# Antibody Fv designs against a Desulfoluna STAS domain-containing protein

Target sequence: MDSRLSGIAEKYRKNHLDGLGEEEILQDIFNLLEEVDEREKEISWAKRRIKELEREKKGESKVGRTRTAMWAIRGFTAENRLYVKMAGEFDYKGAKQFSNHILTVLDSLRSECDVIVDISRIRENGDKKNAFHIRKVACTLAQMNVSRVIRIAEGMPRGVKEMVDGIFEEVGLTIFDVSTLNDASDLLKKEKHHLRI

Starting Fv: VH: QVQLVQSGAEVKKPGASVKVSCKVSGYSINRFIIHWVRQAPGKGLEWMGGFGFWMPEPIYAQKFQGRVTMTEDTSTDTAYMELSSLRSEDTAVYYCATLDYYDDDDDDTAPWGQGTLVTVSS VL: QSVVTQPPSVSAAPGQKVTISCSGSSSDVDYQVFSWYQQLPGTAPKLLIYDDDDRPSGIPDRFSGSKSGTSATLGITGLQTGDEADYYCGTWDFRLNIAVFGGGTKLTVL

Co-folded model of the target and the binder:
Amino acid sequence: MDSRLSGIAEKYRKNHLDGLGEEEILQDIFNLLEEVDEREKEISWAKRRIKELEREKKGESKVGRTRTAMWAIRGFTAENRLYVKMAGEFDYKGAKQFSNHILTVLDSLRSECDVIVDISRIRENGDKKNAFHIRKVACTLAQMNVSRVIRIAEGMPRGVKEMVDGIFEEVGLTIFDVSTLNDASDLLKKEKHHLRI
Amino acid sequence: QVQLVQSGAEVKKPGASVKVSCKVSGYSINRFIIHWVRQAPGKGLEWMGGFGFWMPEPIYAQKFQGRVTMTEDTSTDTAYMELSSLRSEDTAVYYCATLDYYDDDDDDTAPWGQGTLVTVSS
Amino acid sequence: QSVVTQPPSVSAAPGQKVTISCSGSSSDVDYQVFSWYQQLPGTAPKLLIYDDDDRPSGIPDRFSGSKSGTSATLGITGLQTGDEADYYCGTWDFRLNIAVFGGGTKLTVL
């Protein structure tokens, strides 16, 4: 916060209006209006710049939702790692949008990336078309020679688990199931240290 | 904005082959299944098949199985459709299209190429 | 293989509503999605409706789609003379991994 704004705010927080002269109050109002105008211009510029950078750095982060589902996807280029959290019930439209988002974030990563997926909050659904989008993602991961797929799946419905496991087996990917994010982090540390040999 | 730009019109004799190109610009071809759809003069749309980077192999319409080959060159963002053993009934406009495109949070337009007229005559 | 049937033509006056049907002959509805395309004379088709009932950006809400059983319907309200075109439904079957287009419907605005 601009030190001028901070000073004005503290003045009016501490003082009764009766203790301030009219000219001083008018000057303070003018200064506040100028600062708001400058801040609005800066915010508008920053919003445009953030949007431009997000388009340039495609796939670093995606968040989405439908009426029944939500997800967050984050890619870390330095670690070459994908984090995914999903919750709710995915119908075809949700699965399609999610798969397009995950592919966009994967575009920012390199071969042999790690994938950490939290699907512990997914609910059962019967949309038979979901297998297509799951297979699309699995094939893409296989073609990228993904290093590890680590899944946090405690409480996942059996039908969803069986469908996903079958698809990943078809494409030759092994899923490492863990109970918590801390377990996933520990596995990643051990595997990296081991592989450095 | 994603665009699909196709190679120019071709005239072929029966029994020859034709290879139509489709260049993707504005985005990487790796995101899409590129579909090929043809339209004979005065007729409707006919799906020929589709292929994408993430797919282990193309999927061809049964009618064209054995005569069509779909490939991609990811270094040039260009898809190709080759149709062999041409007959007069293969005279058509050949389109490439994404049919199921998703480029950003708010844009889900599925572009079509401009079409390539292939004429098969003796 | 699969055949998708559309009426060959429909007509209505400006400002009115028209619907165009699309019926499959051999598909399991649990594995199908429908799309609709507009083709103006001499141009490539343009997507109007995808995933049964969604509109792309830039398509006005007077275009609508729906699915019931093995059938899909395109609705057009507030007809304009510029809507005069050929309309195709398309299906993708997730079990057979194929797409099929209907024969097309010529819309005349009189």

The site on this STAS domain-containing protein was mostly helical. It combined several lysines (K62, K93, K96, K128, K129), a polar stretch around N100 and T104, and the aromatics Y92 and F132. All structures and binding outcomes here were computed, not measured.

H: and L: mark the binder's heavy and light chains, each numbered sequentially; unprefixed residues belong to the target.

## The light chain near Y92, K96 and K128

In the first mutant, H:F53L + L:D51Q, the original H:F53 had hydrogen-bonded to Q143 through its backbone, while L:D51 had hydrogen-bonded to Y92 and formed a salt bridge with K96. The mutant was likely a far poorer binder than the starting design. It could not be placed reliably on the target. Losing the charge opposite K96 was a plausible cause, though neither replacement was tested alone.

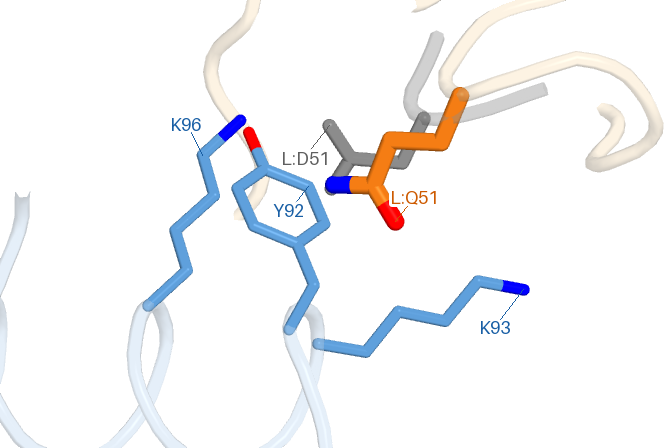
L:D51Q beside Y92, K93 and K96, with the old side chain gray, the new one orange and target residues blue. These views use one predicted model apiece and draw its polar contacts as dashes; the text goes by what most predictions agree on, which may be fewer bonds.

L:Y31G + L:Y50I replaced a tyrosine resting against K128 and a framework tyrosine grazing K96. Relative to the running best, predicted binding was essentially unchanged. Glycine only brushed K129, isoleucine still grazed K96, and L:D30 lost its salt bridge with K128. Neither ring appeared essential.

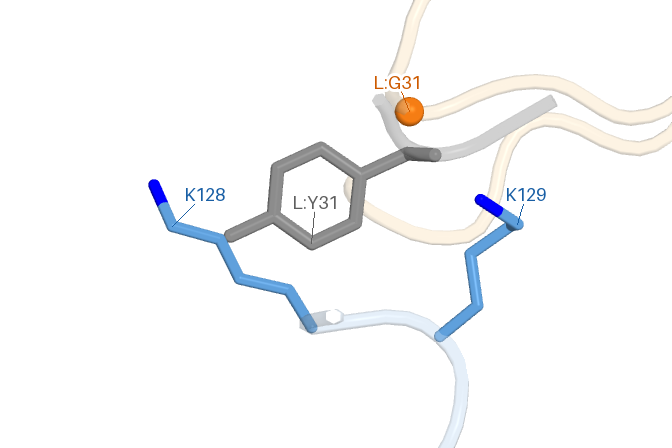
L:Y31G near K128 and K129.

L:Y31I + L:Y50S changed the same tyrosines, beside K128 and K96. The computed verdict was inconsequential. Isoleucine kept the packing on K128, and serine skimmed K96. L:D28 took over the K128 salt bridge from L:D30, suggesting that this lysine could switch acidic partners, while H:Y102 stopped packing on N100.

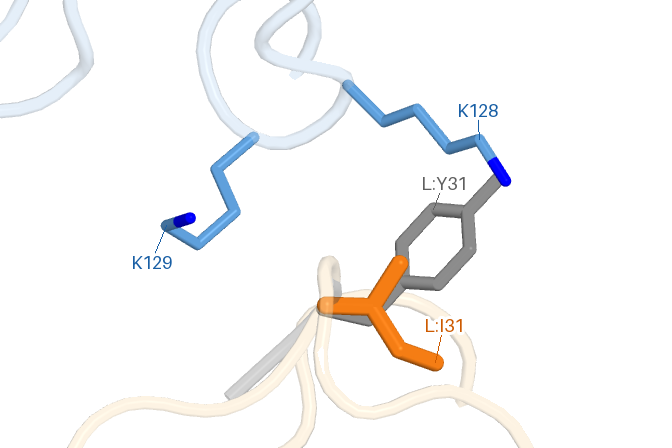
L:Y31I near K128 and K129.

H:Y27M + L:V33W replaced a tyrosine in faint contact with T104 and D107 and a valine nestled against Y92 and K129. The variant was modelled as a severely compromised binder. No dependable binding geometry emerged. Tryptophan may have been too large for the valine's space, although the methionine could also have contributed.

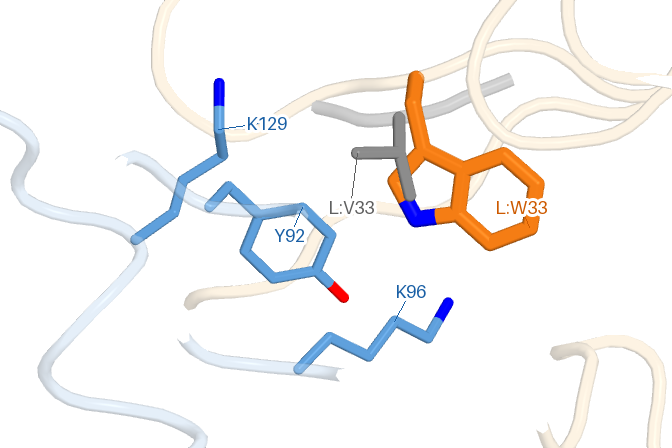
L:V33W near Y92, K96 and K129.

## The N100 helix and the F132 patch

In H:Y102N + L:W92Y, the outgoing tyrosine had packed on N100 and H101 and hydrogen-bonded to the latter; the tryptophan had only grazed F132. This mutant was likely on par with the running best. Asparagine hydrogen-bonded to N100, the H:Y101 backbone bonded to K96, and L:Y92 stayed marginal. The new polar contacts may have offset the lost packing.

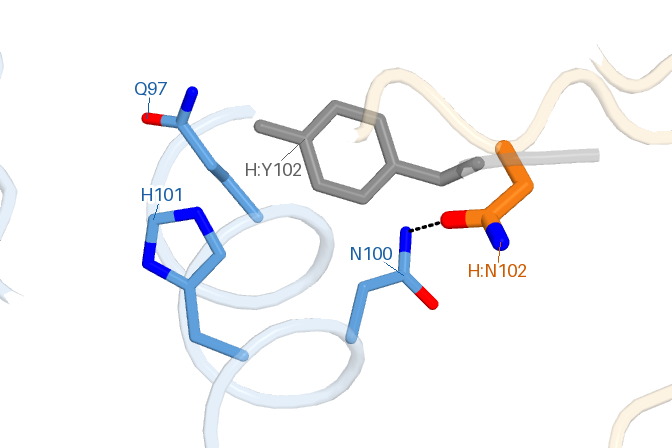
H:Y102N near Q97, N100 and H101.

L:F94L + L:N97F altered CDR-L3, where the phenylalanine had lain against Y92, K129 and F132 and the asparagine had scarcely reached F132. Predicted binding improved, and this mutant became the running best. Leucine retained those neighbors, L:F97 packed on F132, and L:D30 settled against K128. Extra nonpolar cover for F132 was a likely explanation, though the credit belonged to the pair.

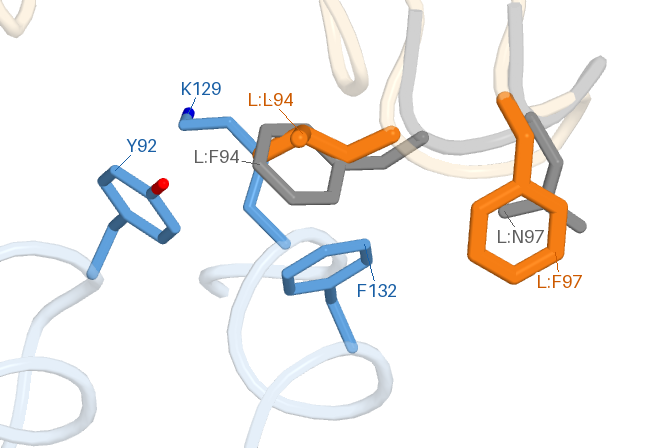
L:F94L + L:N97F near Y92, K129 and F132.

H:R31K + L:V33W replaced an arginine that packed on L103 and formed a salt bridge with D107, along with the valine against Y92 and K129. The computed effect was strongly detrimental. Lysine merely brushed L103 and T104, tryptophan hardly met Y92, and L:W92 lost packing on F132. Lysine's shorter reach may have mattered, but L:V33W had already accompanied a large loss.

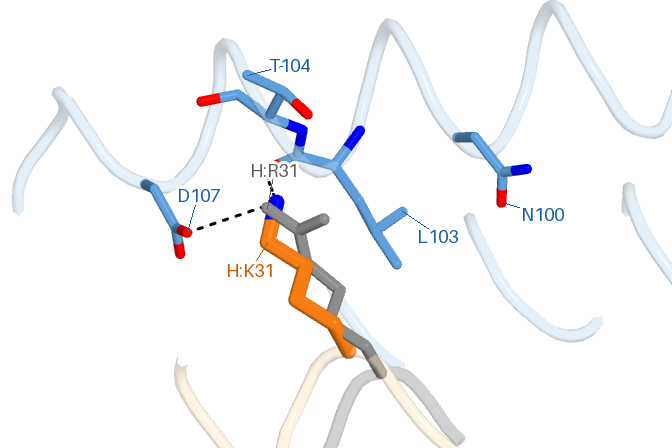
H:R31K near N100, L103, T104 and D107.

H:I33V + H:D107F changed an isoleucine touching F132 and an aspartate with no lasting target contact. The variant was predicted to be an improved binder and became the running best. Neither new residue held a contact. H:R31 gained packing on T104, but L:W92 came away from F132 and H:D106 approached the like-charged E60, so the contacts did not readily explain the gain.

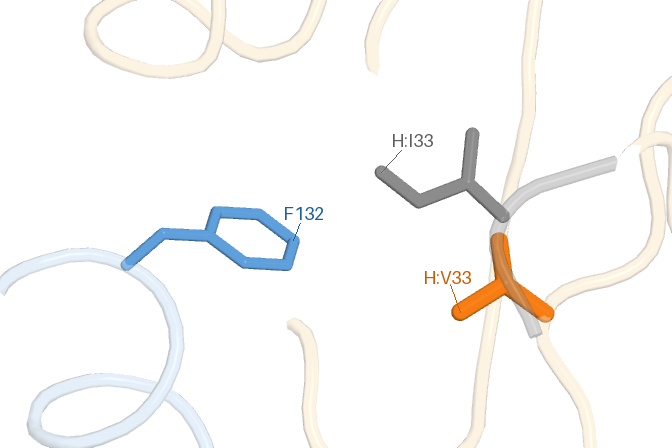
H:I33V near F132.

## CDR-L1 and the edge near K62

L:Y31D + L:V33F replaced the tyrosine on K128 and the valine on Y92 and K129. The mutant was likely a much poorer binder than the running best. Aspartate found no stable partner. Phenylalanine kept the valine's neighbors, but L:D30 disengaged from K128 and L:D51 stopped packing on Y92. Since L:Y31 had tolerated other replacements, bulk at L:V33 was the stronger suspect, perhaps by displacing nearby residues.

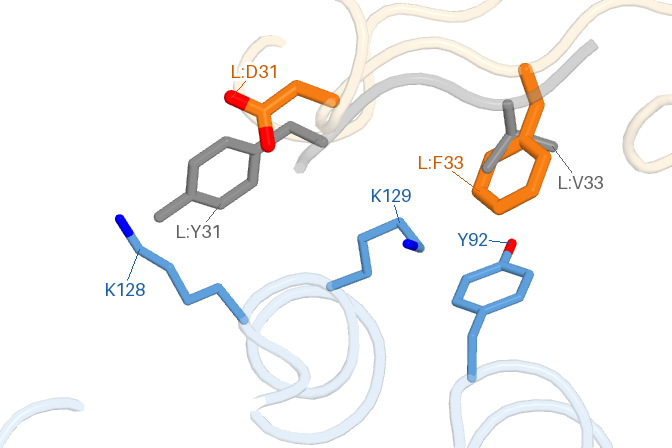
L:Y31D + L:V33F near Y92, K128 and K129.

In H:D105P + L:F34V, the aspartate had by then only skimmed K62 and H101, and the phenylalanine had no persistent contact. Predicted binding stayed about level. Proline grazed K62, valine remained out of contact, and H:R31 hydrogen-bonded to the N100 backbone. Apparently neither original side chain was contributing much.

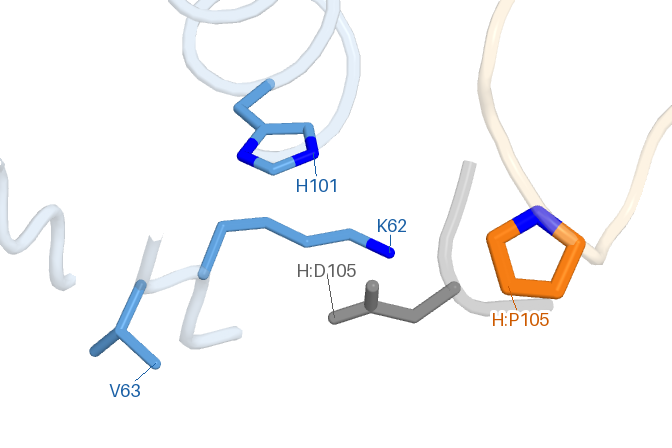
H:D105P near K62, V63 and H101.

## CDR-L3 and the heavy-chain loops

H:F107N + L:F97Y replaced a phenylalanine without steady target contact and another packed on F132. The modelled effect was negligible. Asparagine also made no contact, while tyrosine preserved the F132 packing; backbone-mediated hydrogen bonds appeared from H:R31 to L103 and K136 and from H:Y101 to K96. Either aromatic ring seemed to suit F132.

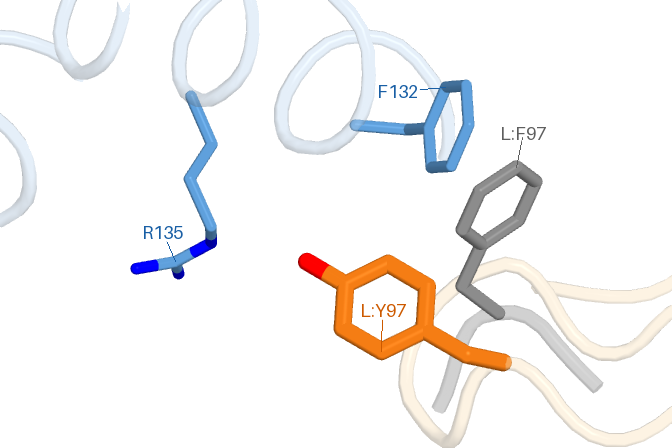
L:F97Y near F132 and R135.

L:L94I + L:F97G changed the leucine against Y92, K129 and F132 and the phenylalanine on F132. The variant was modelled as a compromised binder. Isoleucine kept the leucine's contacts, but glycine offered F132 nothing and L:D51 lost its Y92 packing. New heavy-chain contacts with N100 and K96 did not compensate, supporting a role for the L:F97 ring.

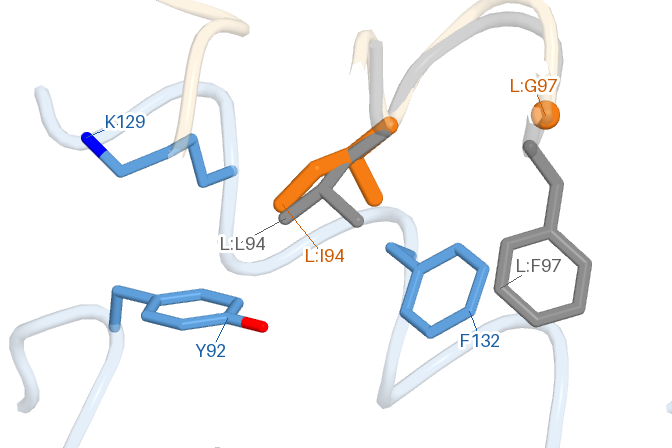
L:L94I + L:F97G near Y92, K129 and F132.

H:W54Y + L:D54E replaced a tryptophan spanning F132, K136, C139 and T140 and an aspartate paired with K93. This mutant was likely a poorer binder than the running best. Glutamate preserved the salt bridge, whereas tyrosine packed only on K136. L:W92 regained F132, but H:R31 and L:D51 lost packing on T104 and K96, respectively. The smaller ring probably covered too little of the patch.

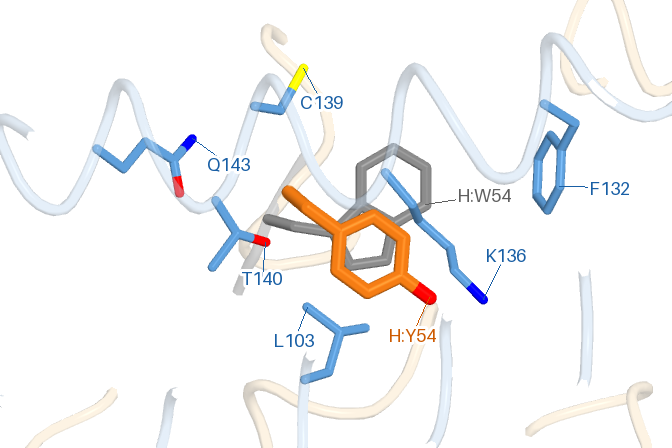
H:W54Y near L103, F132, K136, C139, T140 and Q143.

H:N30R + H:D108E involved two residues with no sustained target contact. Predicted binding improved, making this the running best. Neither new side chain engaged the target, but H:R31 hydrogen-bonded to the N100 backbone, and the backbones of H:D103 and H:D104 bonded to N100 and K62, respectively. The benefit may have come indirectly, through loop positioning.

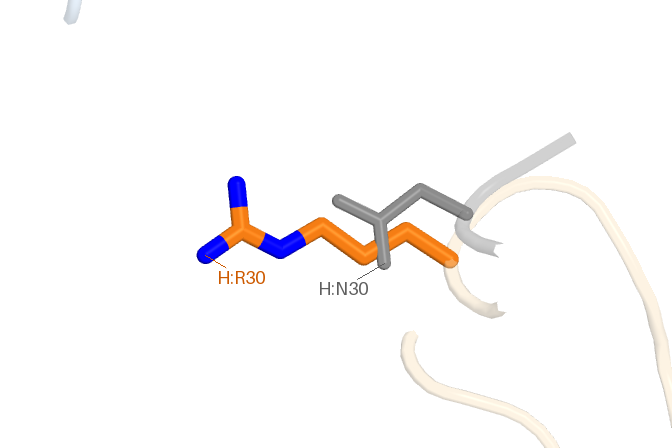
H:N30R, with no target residue close enough to be drawn.

H:W54E + L:D30Q replaced the tryptophan on F132, K136 and C139 and the aspartate paired with K128. The computed verdict was strongly detrimental. Glutamate only grazed K136, C139 and T140, and glutamine rested on K128 without a salt bridge. Heavy-chain contacts with T104, K62 and H101 were also lost. Earlier mutants had tolerated losing the L:D30 salt bridge, so the missing tryptophan was the likelier cause.

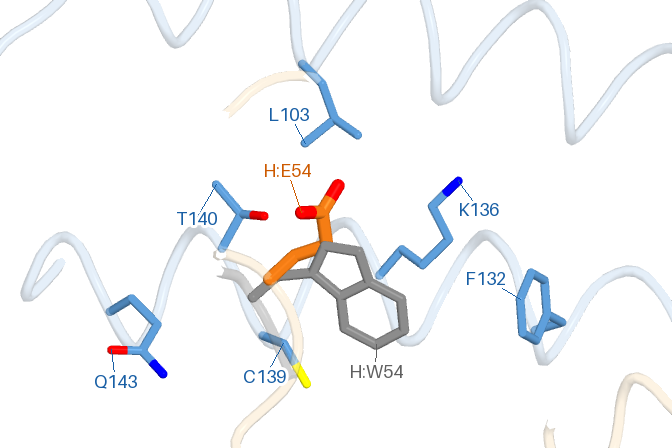
H:W54E near L103, F132, K136, C139, T140 and Q143.

## The whole interface

The best design carried L:F94L + L:N97F, H:I33V + H:D107F and H:N30R + H:D108E. It was predicted to bind far better than the starting Fv, with a confidently modelled interface.

Final Fv: VH: QVQLVQSGAEVKKPGASVKVSCKVSGYSIRRFVIHWVRQAPGKGLEWMGGFGFWMPEPIYAQKFQGRVTMTEDTSTDTAYMELSSLRSEDTAVYYCATLDYYDDDDFETAPWGQGTLVTVSS VL: QSVVTQPPSVSAAPGQKVTISCSGSSSDVDYQVFSWYQQLPGTAPKLLIYDDDDRPSGIPDRFSGSKSGTSATLGITGLQTGDEADYYCGTWDLRLFIAVFGGGTKLTVL

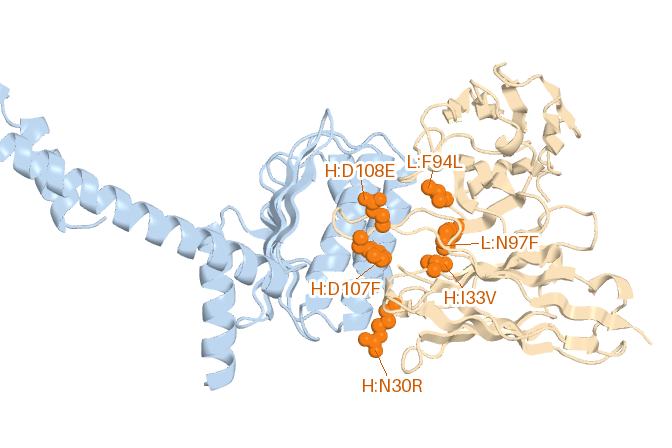
The final complex, with the target pale blue, the binder pale orange and side chains that differ from the start as orange spheres.

The predictions favored broad nonpolar coverage around F132: tryptophan at H:54, phenylalanine or tyrosine at L:97, and leucine at L:94. They also favored a compact valine at L:33, against Y92 and K129, and arginine at H:31, reaching N100, L103, T104 and D107.

Acidic side chains complemented the lysines in the final model: L:D51 and H:D100 at K96, L:D53 and L:D54 at K93, L:D30 at K128, and H:D106 at K62. L:Y31, L:Y50, H:Y102 and H:D105 tolerated at least some change.

Because every replacement was tested in a pair, these preferences remained inferences. The predictions argued against large aromatics at L:33, smaller or charged residues at H:54, and removing the ring at L:97. They also suggested caution about neutralizing L:D51 or shortening H:R31.